# Design review: a minibinder against a four helix bundle protein

The target was a four helix bundle protein from Pseudomonadota, or possibly one domain of it: MRNYRDLLAWQVSFELARLVYELTESFPKHELFGLSAQMRRAAVSIPSNLAEGAGRGGKKDFAHFVTMGRASLNELETQLLLAQALGYCELTDAMQQHIERLFALLNGLRNSLNAQRSTQNEHG

The starting design was a 66-residue minibinder: MITIDDAILMMAAYDAYRFAVENGEDDPDDGIFASYFPSPEDAEIARDPAQLERARRLVKRFLFGE

Co-folded model of the target and the binder:
Amino acid sequence: MRNYRDLLAWQVSFELARLVYELTESFPKHELFGLSAQMRRAAVSIPSNLAEGAGRGGKKDFAHFVTMGRASLNELETQLLLAQALGYCELTDAMQQHIERLFALLNGLRNSLNAQRSTQNEHG
Amino acid sequence: MITIDDAILMMAAYDAYRFAVENGEDDPDDGIFASYFPSPEDAEIARDPAQLERARRLVKRFLFGE
Repeated sequence: MRNYRDLLAWQVSFELARLVYELTESFPKHELFGLSAQMRRAAVSIPSNLAEGAGRGGKKDFAHFVTMGRASLNELETQLLLAQALGYCELTDAMQQHIERLFALLNGLRNSLNAQRSTQNEHG
Repeated sequence: MITIDDAILMMAAYDAYRFAVENGEDDPDDGIFASYFPSPEDAEIARDPAQLERARRLVKRFLFGE
């Protein structure tokens, strides 16, 4: 039985979403339905796309959803940088490493799903 | 010794392979490990269940503090 919760990228992205919820609790209340809500939505989209892709019938469909999850991570990173620029938070080294490792996991998963015999993939 | 970056790549490749196996792909490896790891030795390590478990623990310890 396939269980998307066993995917490392899902586990890492799920934890990132939890951290974003914690981080955005300290944001100004006027952002509750603004930047805070947008960041939470982007963070939740990453593990959601991975879960949906894992339910698809082939590697290409799964890789497409991994790409969508990566796009949501780009959106979240942009929003985190904006939140820092506005003085709402500081992007800690731990959070930065979490994001960097999740990018690496998503890229590795997408590249592996797109791999073909006798073809060298881009590393990284 | 497995670095965190190597462990991440190993886990990504293994997760793709496991998906292919569970989906009944005719050739579930289909170059996953070879295209991801440039040397045969590295590719073989990435398929070893014991090394996969070491890689999993390393990633979880680094990212989750476990």

The site lay across the target's helices and adjoining loops. Binder helix 1 ran from target R101, A104 and L105, past L7, L8 and S112, to the region around K59 and F62. Binder helix 3 lay against target L8, V12 and R101, while a binder loop reached target residues between G108 and R117.

All structures and outcomes came from computation, and none was measured in the laboratory. Each trial made replacements in the parent, the best binder design up to that point, and was compared with it.

## Trial 1

D to N at position 15 and Y to S at position 36 ranked far worse. In the parent, D15 on helix 1 hydrogen-bonded to the backbone of target L8, and loop residue Y36 lay against target G108 and N111. The variant could not be placed reliably, and losing either the charge or the ring may have been responsible.

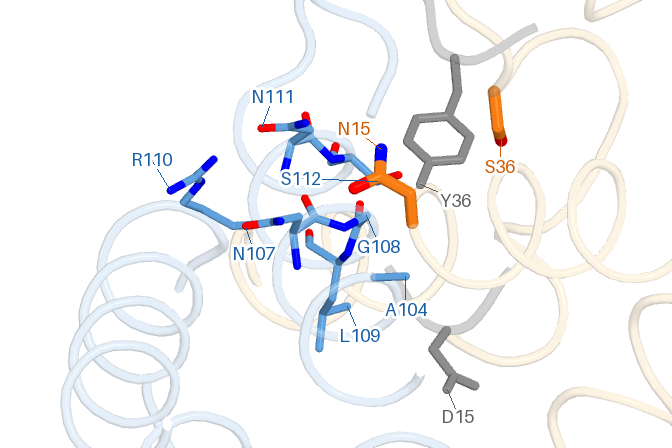
D to N at position 15 and Y to S at position 36 on the parent's pose, with old side chains gray, new ones orange and target residues, including G108 and N111, blue. These views use one predicted model apiece and draw its polar contacts as dashes; the text goes by what most predictions agree on, which may be fewer bonds.

## Trial 2

E to W at position 22 and P to Q at position 38 left predicted affinity about the same. On helix 1, W22 traded a salt bridge with target R2 for contact with target N3, Y4 and L7, perhaps an even exchange. Loop position 38 made no lasting contact in either form, and the parent was kept.

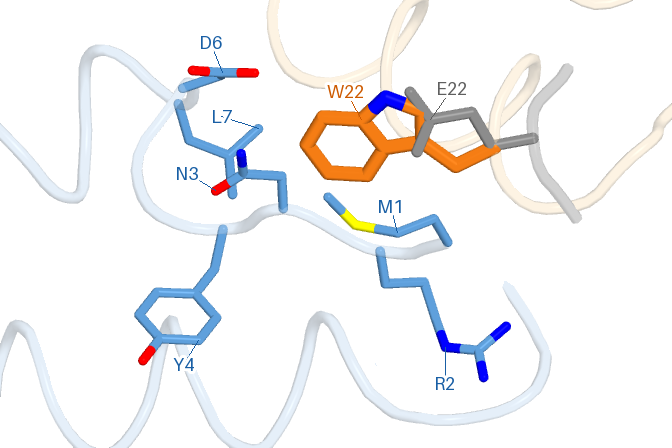
E to W at position 22, beside target R2, N3, Y4 and L7.

## Trial 3

D to F at position 15, D to E at position 27, K to L at position 60 and L to H at position 63 made binding far less likely, by the model. No dependable pose emerged. Phenylalanine could not supply the side-chain hydrogen bond of D15, and histidine may have been too polar where L63 had met target V12 and R101.

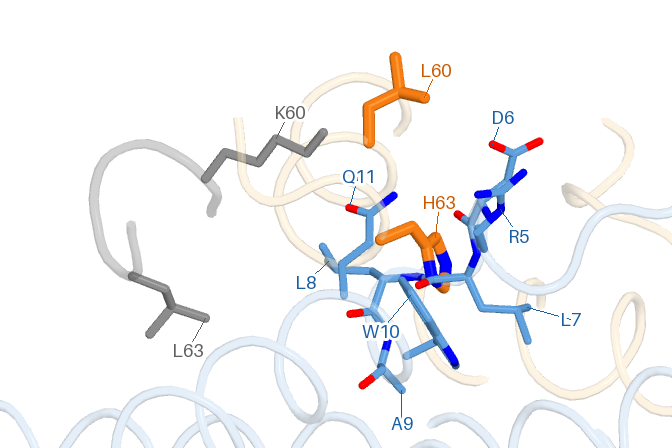
L to H at position 63 and K to L at position 60 on the parent's pose, with target L8 and Q11.

## Trial 4

F to H at position 19 and L to I at position 63 were expected to reduce affinity greatly. The parent's F19, on helix 1, nestled among target A54, G58, K59 and F62. A smaller, more polar ring plausibly filled that space poorly, though the variant's placement was uncertain and I63 may have contributed.

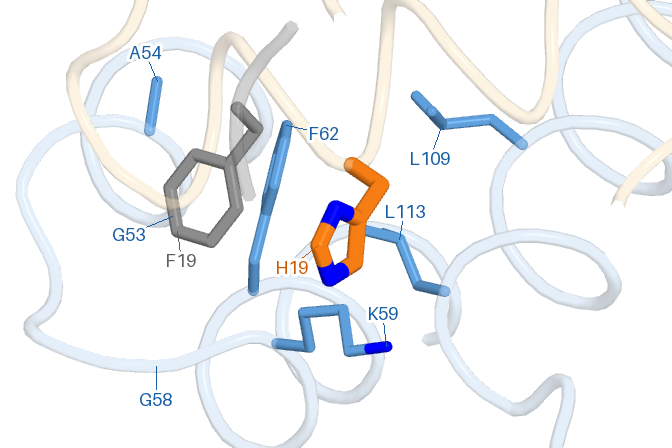
F to H at position 19 on the parent's pose, among target A54, G58, K59 and F62.

## Trial 5

The design ranked far worse with D to Q at position 5, D to P at position 15, D to A at position 27 and F to Y at position 62. It had no convincing pose. The acids that had paired with target R101 and R117 were gone, and proline probably distorted helix 1 besides removing the hydrogen bond to target L8.

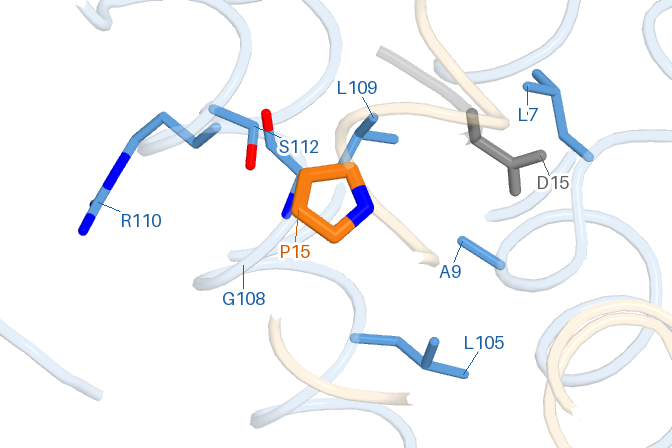
D to P at position 15 on the parent's pose, near target L7 and L109.

## Trial 6

I to E at position 4, D to I at position 15, I to A at position 32 and A to I at position 34 ranked worse. Binder I4 had rested on target R101 and I32 on target S112, while A34 had no stable partner. Losing nonpolar surface at 4 and 32, along with the D15 hydrogen bond, could explain this, but the new pose was too uncertain to tell.

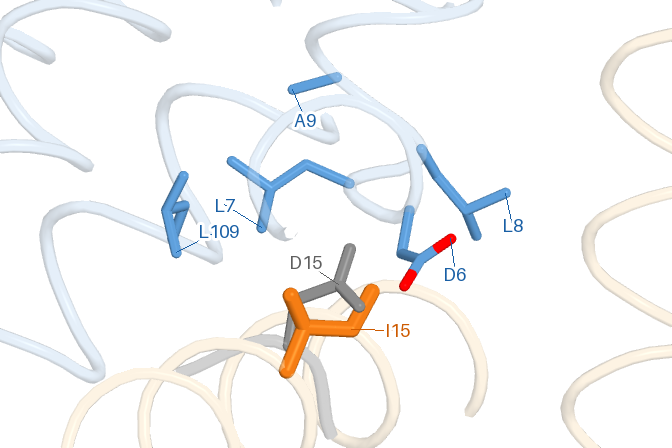
D to I at position 15, beside target L7, L8 and A9.

## Trial 7

With D to W at position 5, F to Q at position 19, N to D at position 23 and F to N at position 64, the design was far less likely to bind, by the model. Polar amides displaced two rings, one against target F62 and the other against target Q11, V12 and E15. That probably cost hydrophobic packing, although no trustworthy pose was available to confirm it.

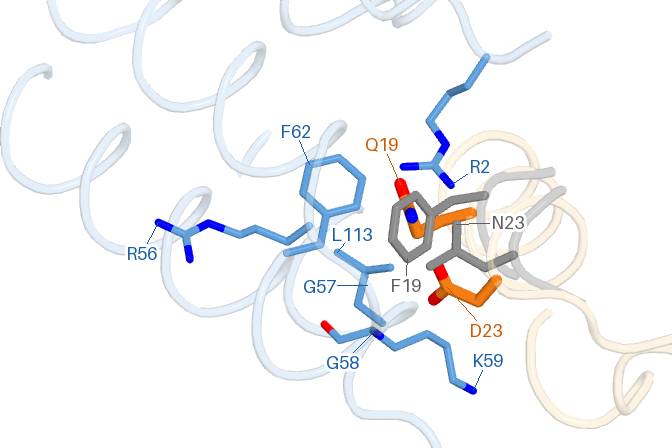
F to Q at position 19 and N to D at position 23 on the parent's pose, near target G57, K59 and F62.

## Trial 8

R to M at position 18 and Y to N at position 36 were expected to reduce affinity sharply. Binder R18 had only grazed target N3, D6 and L7, whereas Y36 had covered target G108. Glycine leaves room for a ring to lie close, so losing tyrosine may have mattered more, but the variant's contacts could not be established.

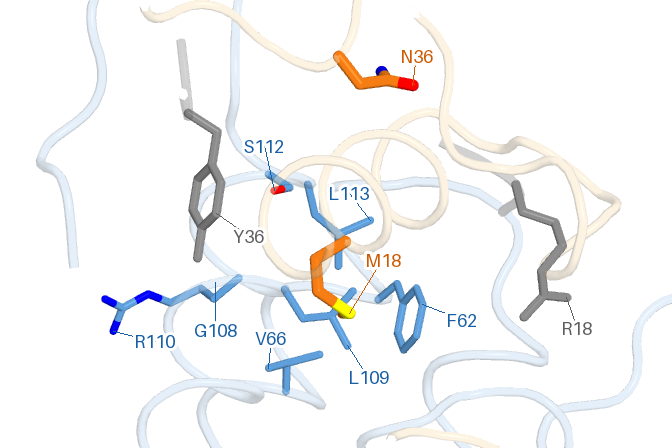
Y to N at position 36 and R to M at position 18 on the parent's pose, with target G108, L109 and S112.

## Trial 9

Pairing D to R at position 15 with R to Q at position 18 gave a far worse ranking. No reliable pose was found. Aspartate can accept a hydrogen bond from a backbone NH such as that of target L8, a role that long, positive arginine presumably could not fill.

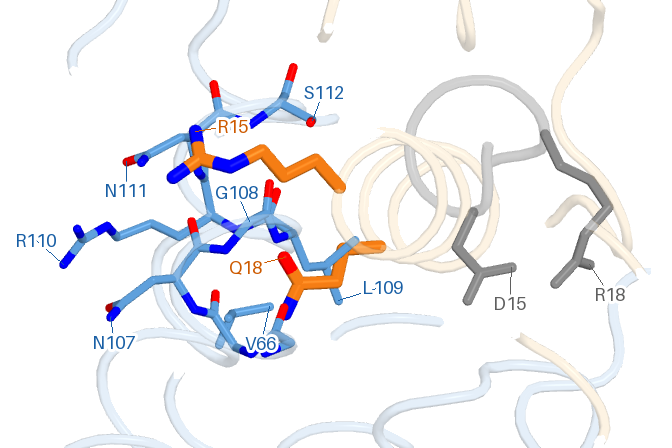
D to R at position 15 and R to Q at position 18 on the parent's pose, with target L105, G108 and L109.

## Trial 10

F to P at position 33 and F to V at position 62 were expected to enhance affinity greatly, and this variant became the parent. Loop position 33 had no persistent target contact before or after. On helix 3, F62 had leaned on target Q97 and R101, while V62 only brushed R101.

Elsewhere, binder E25 and Y36 gained hydrogen bonds to target K59, and the Y36 backbone gained one to target S112. The salt bridges from binder D5 and D27 disappeared, as did a backbone hydrogen bond from D30 to target R117. Proline may have reshaped the loop favorably, but neither replacement was tested alone.

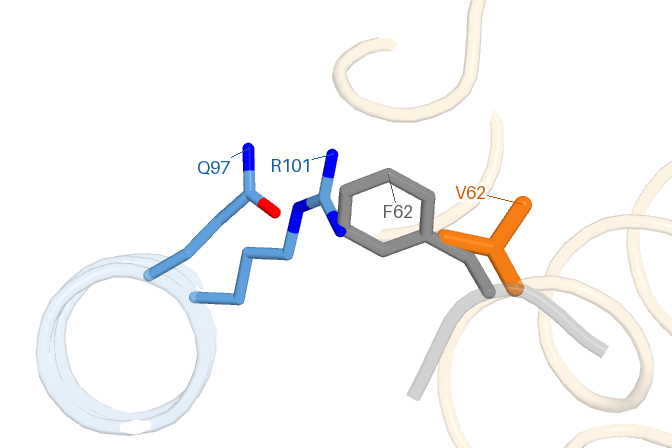
F to V at position 62, beside target Q97 and R101.

## Trial 11

L to V at position 9 and D to G at position 15 ranked far worse than the new parent. V9 lost a faint contact with target A104 and G108. G15 lost the hydrogen bond to target L8 and merely skimmed L7 and L109, while binder R18 let go of target M1 and D6. This suggested that D15 helped anchor that stretch of helix 1.

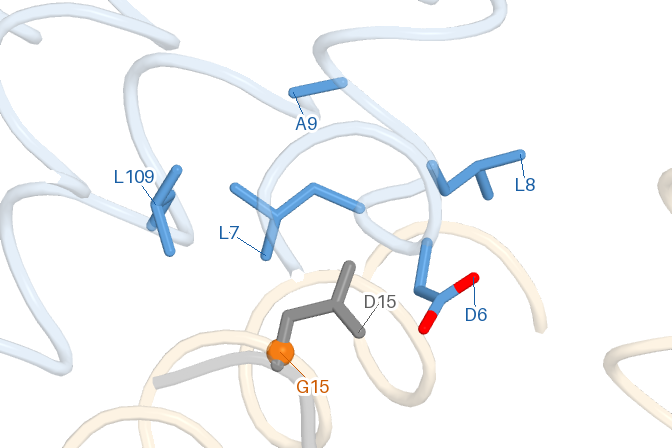
D to G at position 15, near target L7, L8 and L109.

## Trial 12

A to G at position 12, D to K at position 15, E to V at position 22 and L to Y at position 63 left the design much less likely to bind, by the model. Its placement was unresolved. Possible causes included the charge reversal beside target L8 and the loss of the A12 methyl group from target G108 and L109.

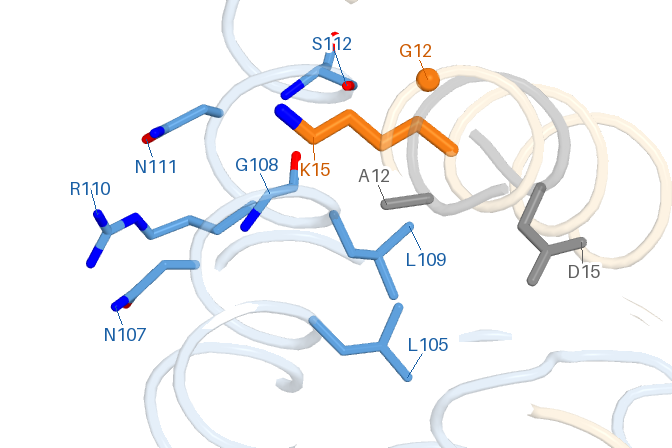
D to K at position 15 and A to G at position 12 on the parent's pose, with target G108 and L109.

## Trial 13

A to G at position 13, E to D at position 22, N to S at position 23 and F to L at position 64 ranked better, and all were carried forward. L64 kept the contact with target Q11 and V12, while binder K60 exchanged a hydrogen bond to target Q11 for packing against L8. G13 stayed marginal, and the shorter D22 and S23 gave up hydrogen bonds to target R2 and G57. These contacts did not clearly explain the gain.

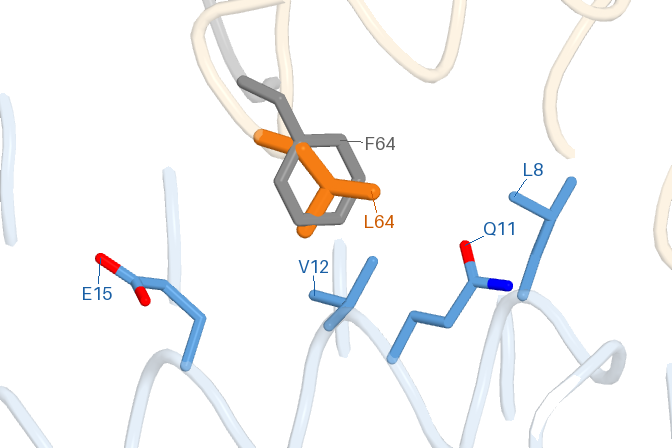
F to L at position 64, beside target Q11, V12 and E15.

## Trial 14

The ranking was essentially unchanged by E to D at position 25 and D to E at position 26, so the parent stayed. In the loop, D25 still met target K59 but lost the hydrogen bond to its backbone and the packing against G58, suggesting that these were dispensable. Position 26 remained at the fringe of target K59.

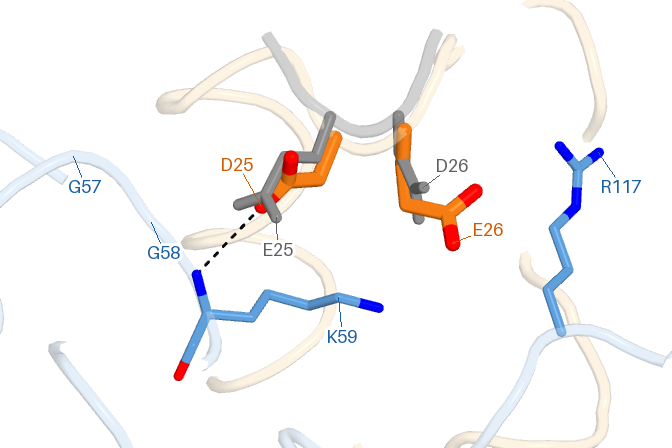
E to D at position 25 and D to E at position 26, near target G58 and K59.

## Trial 15

D to N at position 15, F to D at position 19, E to T at position 25 and V to Y at position 59 were expected to reduce affinity substantially. No credible pose resulted. Beyond the loss of D15, a charge now stood where F19 had met target F62, and tyrosine may have crowded target L8, the partner of V59.

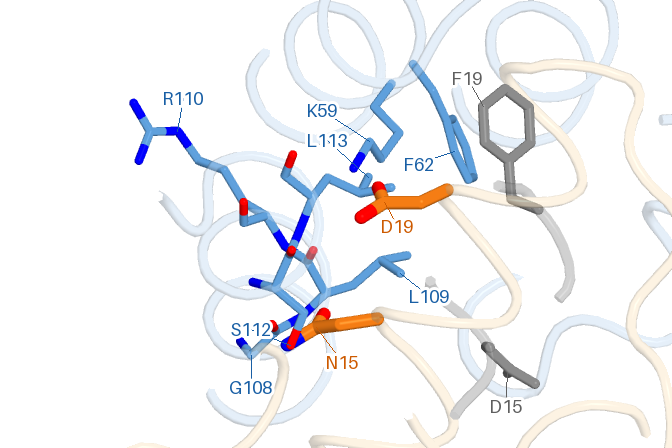
F to D at position 19 and D to N at position 15 on the parent's pose, with target K59, F62 and L109.

## Trial 16

Combining G to L at position 13, F to L at position 19, Y to F at position 36 and K to A at position 60 made binding far less likely, by the model. L19 touched target L7 and F62 but no longer reached M1, A54, G58 or K59. F36, lacking the hydroxyl, shifted to target A115 and lost the hydrogen bonds to K59 and S112. A60 fell away from target L8, and L13 remained peripheral. A looser fit around target K59 was a plausible cause.

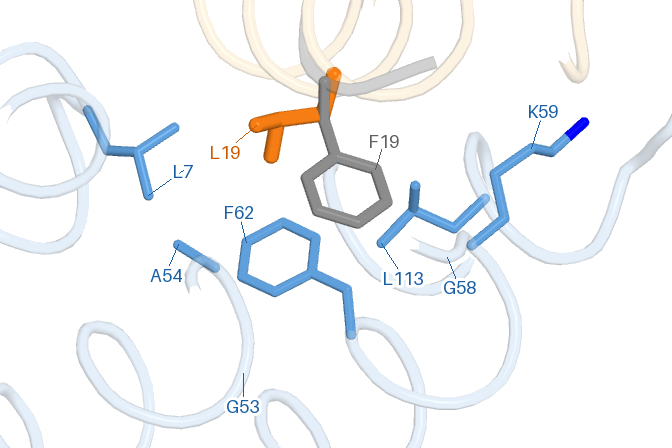
F to L at position 19, among target L7, A54, K59 and F62.

## Trial 17

I to Y at position 4, I to E at position 8, A to M at position 16 and K to I at position 60 ranked far worse. Binder I8 had sat against target R101, A104 and L105, and A16 against target S112 and L113. A buried charge at 8 or excess bulk at 16 could have spoiled the fit, though the pose was too doubtful to say.

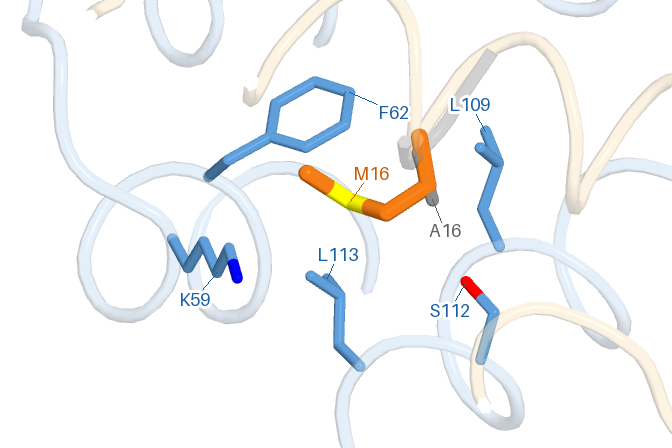
A to M at position 16 on the parent's pose, near target S112 and L113.

## The final design and what the target favored

The best design came from trial 13 and ranked far better than the start: MITIDDAILMMAGYDAYRFAVDSGEDDPDDGIPASYFPSPEDAEIARDPAQLERARRLVKRVLLGE

It carried P33 and V62 from trial 10, and G13, D22, S23 and L64 from trial 13.

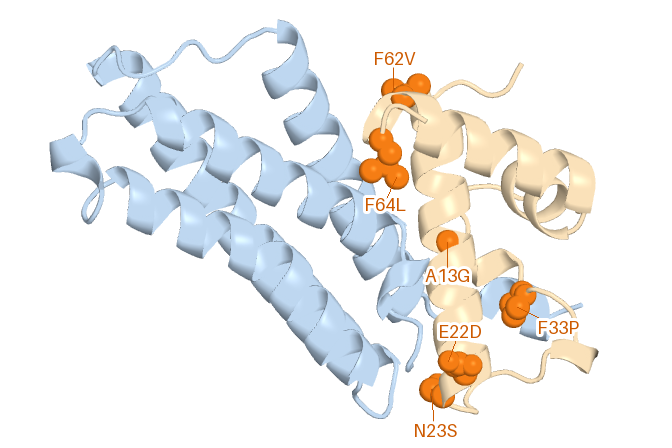
The whole final complex, with the target pale blue, the binder pale orange and side chains that differ from the start as orange spheres.

Because replacements came in groups, preferences at single positions remained inferences. The predictions favored an interface carried by binder helix 1: aspartate at 15 to bond with the target L8 backbone, phenylalanine at 19 among target A54, K59 and F62, a hydrophobic residue at 8, and alanines at 12 and 16 where the target helix came close. In the binder loop they favored tyrosine at 36, bonding to target K59 and S112, and proline at 33, which arrived together with valine at 62. On helix 3, aliphatic residues at 59, 63 and 64 covered target L8 and V12.

Binder positions 22, 25, 26 and 38 tolerated some change, and salt bridges to target R101 and R117 appeared unnecessary. The predictions argued most consistently against replacing binder D15, F19 or Y36, since every variant that did so ranked worse.